# Antibody mutations at the surface of ribosomal protein L20

The antibody Fv examined here covers a mostly helical surface of bacterial 50S ribosomal protein L20, where nonpolar side chains lie among basic residues and beside loops bearing acidic ones. All structures and binding effects are computed rather than measured, and they may be mistaken.

Target sequence: MRVLAYTALPSQAVIKAGQYAYRDRRQKKRQFRQLWIARINAAARQNGISYSKFINGLKKASVEIDRKILADIAVFDKIAFTALVEKAKAALA

Starting design: VH: QVQLVQSGAEVKKPGSSVKVSCKASGGGSGRNLISWVRQAPGQGLEYLGWIILVIGYAKYNEKFKGRVTITADKSTSTAYMELSSLRSEDTAVYYCARPSDDDDEGPFSLAYWGQGTMVTVSS VL: DVVMTQSPLSLPVTLGQPASISCRSSQSLLSSDGNNKLYWFQQRPGQSPRRLIYKASNRDSGVPDRFSGSGSGTDFTLKISRVEAEDVGVYYCMQSLQLPVTFGQGTKLEIK

The two are predicted to dock like this:
Amino acid sequence: MRVLAYTALPSQAVIKAGQYAYRDRRQKKRQFRQLWIARINAAARQNGISYSKFINGLKKASVEIDRKILADIAVFDKIAFTALVEKAKAALA
Amino acid sequence: QVQLVQSGAEVKKPGSSVKVSCKASGGGSGRNLISWVRQAPGQGLEYLGWIILVIGYAKYNEKFKGRVTITADKSTSTAYMELSSLRSEDTAVYYCARPSDDDDEGPFSLAYWGQGTMVTVSS
Amino acid sequence: DVVMTQSPLSLPVTLGQPASISCRSSQSLLSSDGNNKLYWFQQRPGQSPRRLIYKASNRDSGVPDRFSGSGSGTDFTLKISRVEAEDVGVYYCMQSLQLPVTFGQGTKLEIK
Repeated sequence: MRVLAYTALPSQAVIKAGQYAYRDRRQKKRQFRQLWIARINAAARQNGISYSKFINGLKKASVEIDRKILADIAVFDKIAFTALVEKAKAALA
Repeated sequence: QVQLVQSGAEVKKPGSSVKVSCKASGGGSGRNLISWVRQAPGQGLEYLGWIILVIGYAKYNEKFKGRVTITADKSTSTAYMELSSLRSEDTAVYYCARPSDDDDEGPFSLAYWGQGTMVTVSS
Repeated sequence: DVVMTQSPLSLPVTLGQPASISCRSSQSLLSSDGNNKLYWFQQRPGQSPRRLIYKASNRDSGVPDRFSGSGSGTDFTLKISRVEAEDVGVYYCMQSLQLPVTFGQGTKLEIK
């Protein structure tokens, strides 16, 4: 149920256009993060660890690397990503 | 705030080795990824390799395989590049560089550069 | 390795006139995330390279708006709408889609 205005307001077309523009910007940000997480999760599963445990392990190891960079490493250098997974696993042990 | 400070100029004889340091300070997580690039006098830019500082993982341009070693000291946020069996054609300015901290950029975008270290190889 | 080819290699330009530098890659630089992993750098004499443009068309902070990047895939252009004396230097394109990172040969911009 949409909240409806109770006083004189811009046309519905103007209101919808503003809502679509705001929603599109927020959706693009979520889609970029979802893509990064999906890439990291796929690479982590190939190395025998869940995404959540991988991230928690890196946090425990004080490895400060953004999700975007982790996702790129997973694509560019699978050996480097495996080294990060081993670091995370060691910190969780 | 972001700084990459490199060690001073060096003069070396052929057949010796050189080790250049790059201390990263300021900024966020991008400081953990250091690339090395060199430039011979009057020449273009040539990529040597990179390191993930916090885990010490390094990878090299195959052109330099066997002669370049990239290492890290995590406690001082310092990367090192060592080039062995030096030849006169290794005379160059050696730069370190790192990515920005922007989520929208990748690890090899080379947003910030050190001041450069001149290495001269001569008899 | 991805080969990066710049043209021209020497670019004498009259003050106040436009300049254009071309960069061509041996393979597409368009990533699956929709971004071209193509960057432009300026190197003044005696200085470190300075990044001007990231992801083909985005200006870095502090870069004058007379600089613009365009292109996609394999063909990219850096334009300077009105060349100023401070623009003298060597310009490099760079790709980061594949390791090793590779650079173009450089374009030396000089005032005529």

Residues are numbered sequentially along each chain, not by an antibody scheme. Each round mutates the best design so far and is compared with it.

## Round 1: Light-chain S to W at position 32

This mutation in CDR-L1 is predicted to boost binding and is carried forward. Serine offers only a hydrogen bond to target R39. Tryptophan lies against target L35, W36, R39, A71 and V75 and hydrogen bonds to D72, so its broad ring probably helps by covering nonpolar surface beyond serine's reach. Elsewhere, heavy-chain W50 and I52 gain contact with target I73 and L84, respectively.

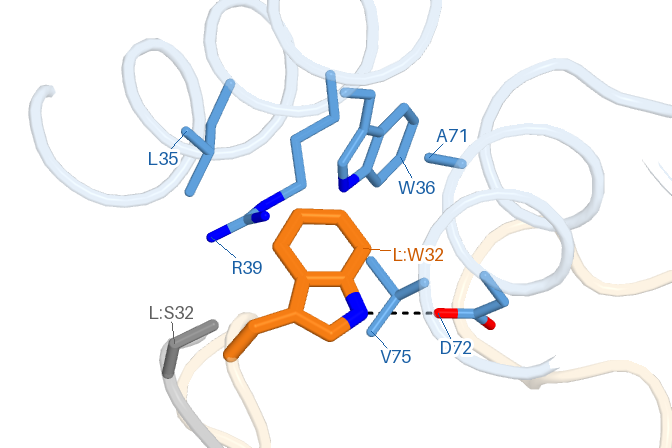
Light-chain S (gray) to W (orange) at position 32 is shown with target L35, W36, R39, A71, D72 and V75 (blue). Here and below, any dashes link polar atoms that lie close in one sampled model; the text counts only contacts that most of the models share.

## Round 2: Heavy-chain I to L at position 52

Leucine at this CDR-H2 position is predicted to diminish binding. Isoleucine rests against target L84, whereas the variant yields no reliable pose. Since both residues are nonpolar and equal in size, the placement of the branch may matter.

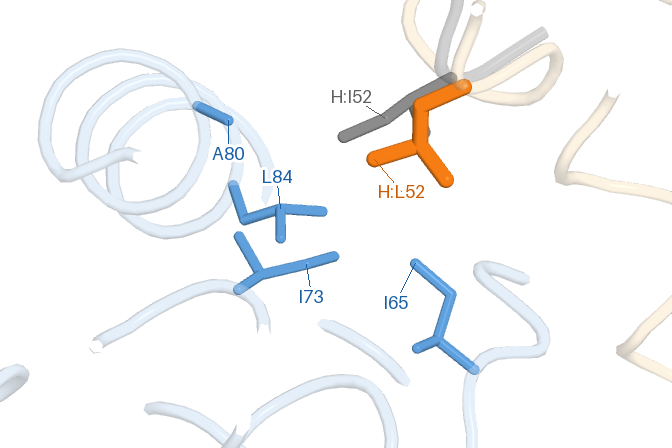
Heavy-chain I to L at position 52 appears with target I65, I73, A80 and L84.

## Round 3: Heavy-chain I to Q at position 55

The mutation is predicted to diminish binding sharply. Isoleucine fits against target A83, L84 and K87, and the glutamine variant cannot be placed with confidence. A polar amide is probably costly to bury on this helix face.

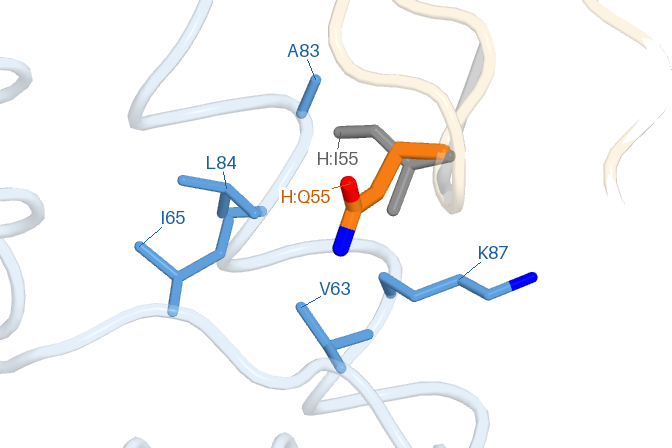
Heavy-chain I to Q at position 55 is laid onto the earlier pose beside target V63, A83, L84 and K87.

## Round 4: Heavy-chain I to T at position 55

Threonine is also predicted to diminish binding greatly, again leaving the pose uncertain. It branches as isoleucine does but is shorter and bears a hydroxyl. This suggests that the patch around target L84 needs nonpolar bulk, and heavy-chain I55 stays.

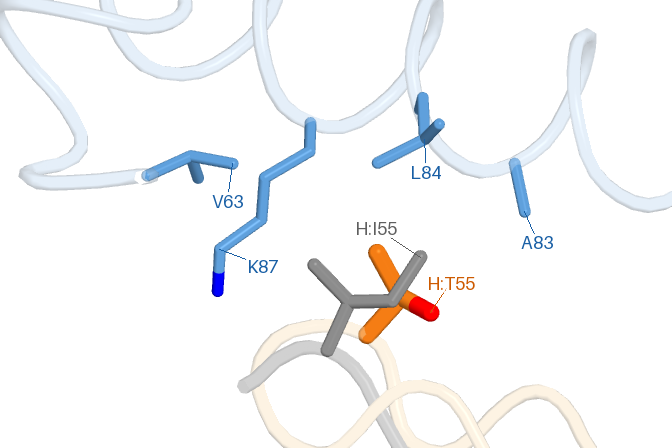
Target V63, A83, L84 and K87 accompany heavy-chain I to T at position 55.

## Round 5: Heavy-chain S to Q at position 29 and light-chain W to S at position 32

Together these mutations are predicted to diminish binding. Heavy-chain S29 touches target E64 and hydrogen bonds to D66, while glutamine touches E64 and I65 and bonds to the backbone of I65 and D66. Light-chain S32 returns to its hydrogen bond with target R39. Given round 1, losing the tryptophan is the likely cost, although glutamine's own effect is not isolated.

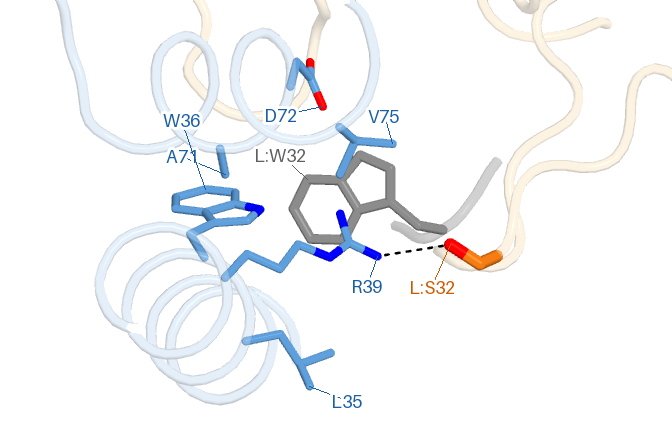
Light-chain W to S at position 32 appears with target L35, W36, R39, A71, D72 and V75.

## Round 6: Heavy-chain Y to E at position 57

Glutamate here is predicted to diminish binding severely. The CDR-H2 tyrosine hydrogen bonds to target D77 and lies across D77, I79, A80 and A83. The variant has no dependable pose, but removing the ring and bringing a negative charge toward target D77 are both plausible penalties.

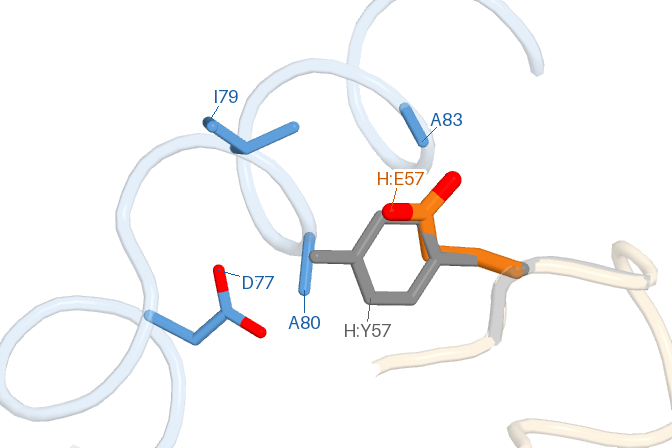
Heavy-chain Y to E at position 57 is laid onto the earlier pose beside target D77, I79, A80 and A83.

## Round 7: Heavy-chain L to G at position 33

Removing this CDR-H1 side chain is predicted to diminish binding greatly. Leucine touches target I69, and with glycine the complex cannot be modelled confidently. So modest a contact hardly explains the loss; leucine may also support a loop that glycine leaves too flexible.

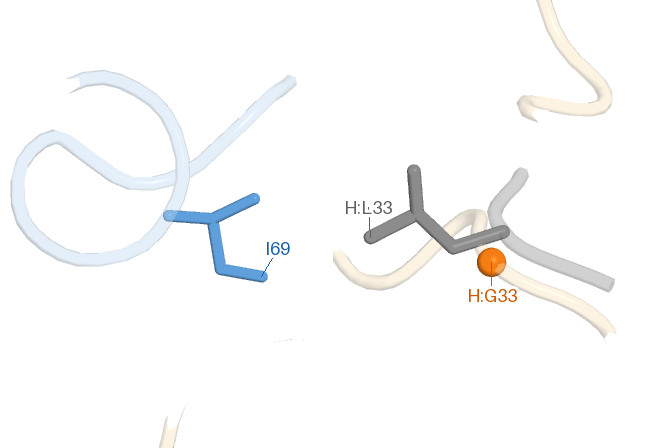
Heavy-chain L to G at position 33 is drawn beside target I69.

## Round 8: Light-chain D to L at position 33

This CDR-L1 mutation is predicted to diminish binding. Aspartate forms a salt bridge with target K68, despite lying near the acidic D72. Leucine instead meets target F32, L35 and W36, while heavy-chain W50 and I52 lose packing. The new nonpolar contacts apparently fail to repay these losses.

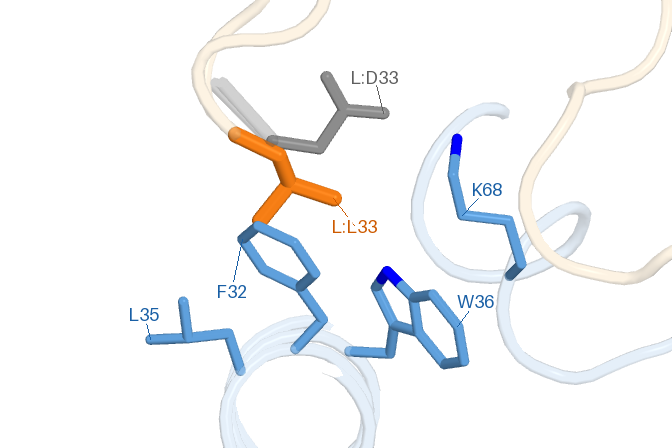
Light-chain D to L at position 33 appears with target F32, L35, W36 and K68.

## Round 9: Heavy-chain S to Y at position 29 and I to M at position 52

The pair is predicted to leave binding about the same and is not kept. Heavy-chain Y29 lies against target D66 and I69 but lacks serine's hydrogen bond. Heavy-chain M52 retains target L84 and adds A80, while heavy-chain L33 loses target I69. The mutations may each be neutral or may offset one another.

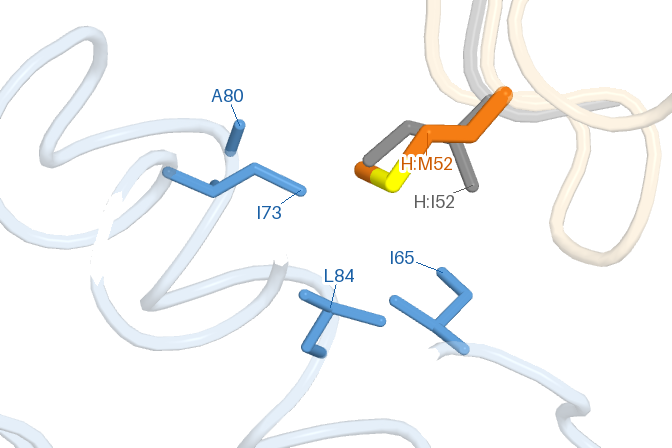
Target I65, I73, A80 and L84 accompany heavy-chain I to M at position 52.

## Round 10: Heavy-chain W to F at position 50

Phenylalanine at this CDR-H2 position is predicted to diminish binding sharply. Tryptophan spans target I73, D77 and A80, whereas the variant gives no trustworthy pose. A smaller ring with no polar group may be ill suited to this partly acidic patch.

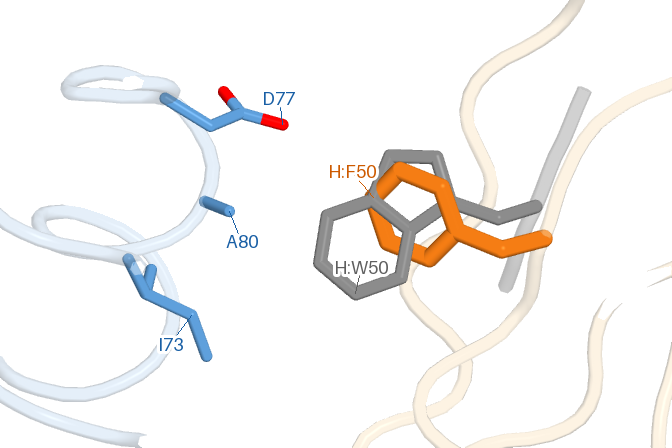
Heavy-chain W to F at position 50 is shown with target I73, D77 and A80.

## Round 11: Heavy-chain S to P at position 29 and light-chain L to I at position 97

These mutations are predicted to boost binding, and both join the best design so far. Heavy-chain P29 rests on target E64 and D66, giving up serine's hydrogen bond. Light-chain position 97, in CDR-L3, only grazes target F76 before and after. Heavy-chain D103 also gains contacts with target R33 and W36. Proline may steady CDR-H1, but neither mutation can be credited alone.

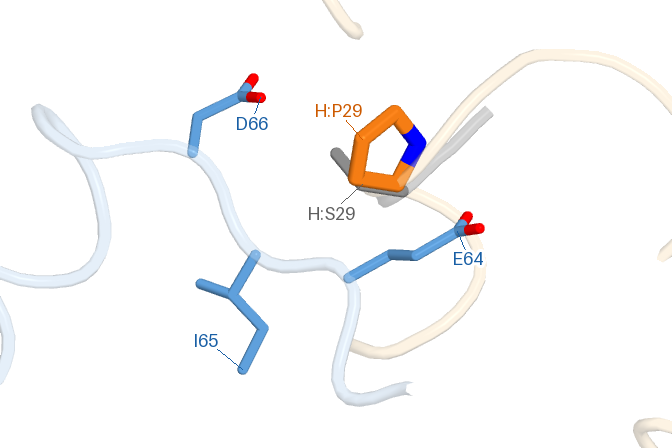
Heavy-chain S to P at position 29 appears with target E64, I65 and D66.

## Round 12: Heavy-chain W to K at position 50

Lysine is predicted to diminish binding. It forms a salt bridge with target D77 but gives up tryptophan's packing on I73, D77 and A80, and contacts shift in CDR-H1 and CDR-H3. A complementary charge seems unable to replace the large ring.

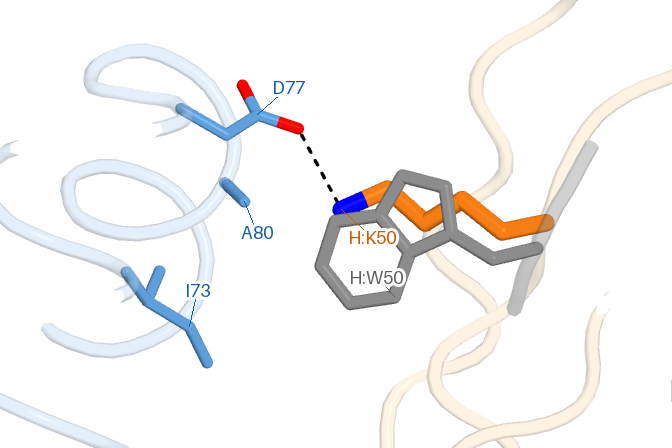
Heavy-chain W to K at position 50 is drawn with target I73, D77 and A80.

## Round 13: Heavy-chain D to P at position 103

This CDR-H3 mutation is predicted to boost binding greatly and is carried forward. Aspartate forms a salt bridge with target R33 and touches W36, whereas proline settles against target D66, K68 and I69. Light-chain W32 gains target K68, although heavy-chain P29 and L33 lose target D66 and I69, respectively. A compact, uncharged residue probably fits beside the target's nonpolar I69 without repelling its D66.

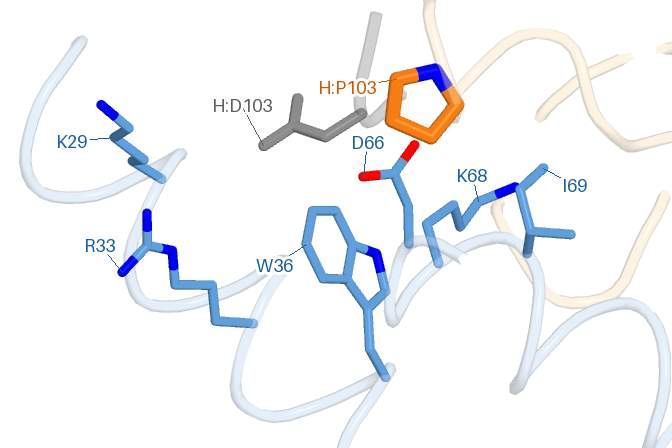
Heavy-chain D to P at position 103 appears with target R33, W36, D66, K68 and I69.

## Round 14: Light-chain S to G at position 96

Predicted binding is essentially unchanged, and serine stays. Either residue at this CDR-L3 position merely brushes target F76, which suggests little direct role in the interface.

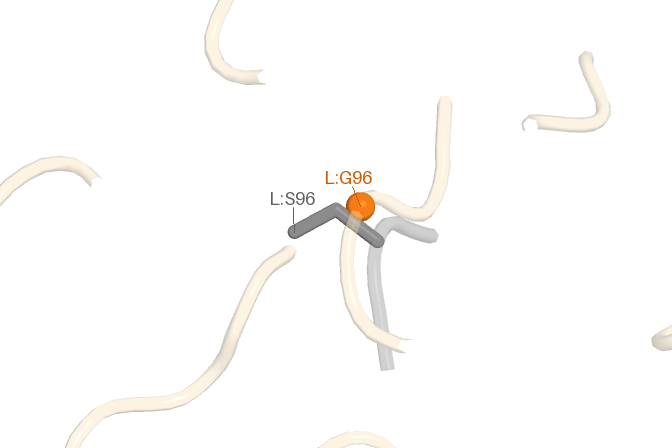
Light-chain S to G at position 96 is shown with no target residue near enough to draw.

## Round 15: Heavy-chain Y to K at position 57

The mutation is predicted to diminish binding. Lysine still reaches target I79, A80 and A83 but loses tyrosine's packing and hydrogen bond with D77, forming no salt bridge in return. Light-chain W32 also loses its hydrogen bond to target D72. With round 6, this suggests that the site prefers a hydroxyl-bearing ring to either charge.

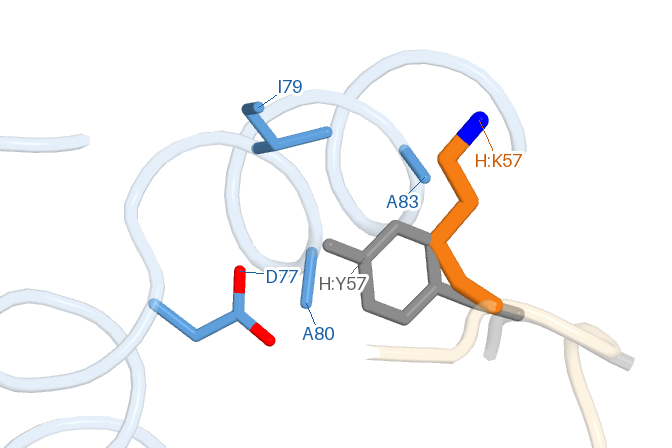
Target D77, I79, A80 and A83 accompany heavy-chain Y to K at position 57.

## Round 16: Heavy-chain K to G at position 59 and light-chain D to I at position 33

The combination is predicted to diminish binding. Glycine removes the CDR-H2 salt bridge to target D77, and isoleucine trades the bridge to target K68 for contact with F32. Heavy-chain D104 pairs with target K68 instead, apparently without making up the difference. The cost cannot be assigned to either mutation.

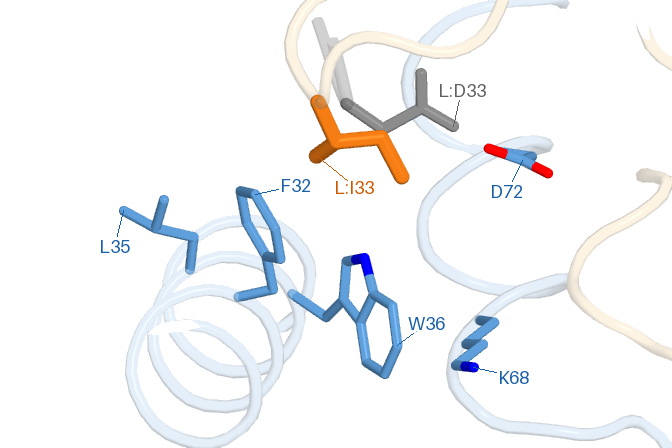
Light-chain D to I at position 33 appears with target F32, L35, W36, K68 and D72.

## Round 17: Heavy-chain P to A at position 103

Alanine is predicted to leave binding much as it is, so proline stays. Both touch target D66, K68 and I69. The gain in round 13 therefore probably owes more to a small nonpolar residue replacing aspartate than to proline's rigidity.

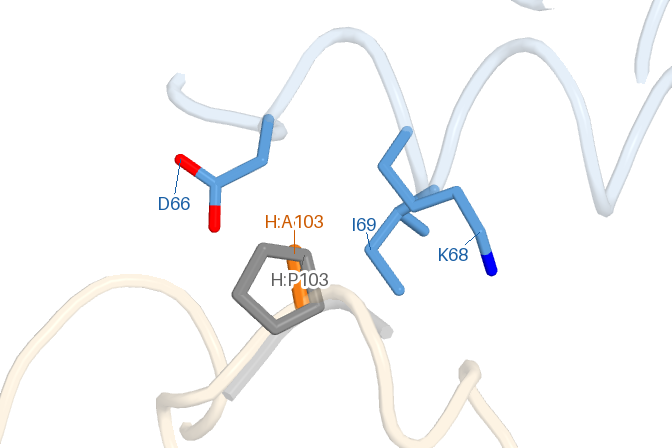
Heavy-chain P to A at position 103 is shown with target D66, K68 and I69.

## The final design

The best design overall comes from round 13. It combines light-chain S to W at position 32 and L to I at position 97 with heavy-chain S to P at position 29 and D to P at position 103. Together they are predicted to boost binding greatly over the start, with a confidently modelled interface.

Final sequence: VH: QVQLVQSGAEVKKPGSSVKVSCKASGGGPGRNLISWVRQAPGQGLEYLGWIILVIGYAKYNEKFKGRVTITADKSTSTAYMELSSLRSEDTAVYYCARPSDDPDEGPFSLAYWGQGTMVTVSS VL: DVVMTQSPLSLPVTLGQPASISCRSSQSLLSWDGNNKLYWFQQRPGQSPRRLIYKASNRDSGVPDRFSGSGSGTDFTLKISRVEAEDVGVYYCMQSIQLPVTFGQGTKLEIK

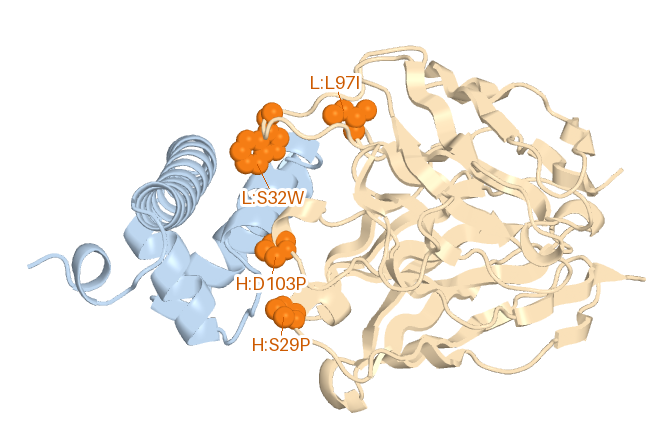
The final complex shows the target in pale blue, the binder in pale orange and side chains that differ from the start as orange spheres.

## What this target wants from a binder

The predictions favor a nonpolar and aromatic heavy-chain CDR-H2: tryptophan at 50 and tyrosine at 57 to pack and hydrogen bond around target D77, and isoleucines at 52 and 55 against target L84. They also favor light-chain W32 across the patch around target L35 and V75, and proline or alanine at heavy-chain 103 beside target I69. Salt bridges from heavy-chain K59 to target D77 and from light-chain D33 to target K68 appear worth keeping, although K59 is changed only in combination. Heavy-chain P29 and light-chain I97 are supported only as a pair.

On the heavy chain, the predictions argue against glycine at 33, phenylalanine or lysine at 50, leucine at 52, polar residues at 55, charges at 57 and aspartate at 103. On the light chain, they disfavor serine at 32 and trading the aspartate at 33 for a nonpolar side chain.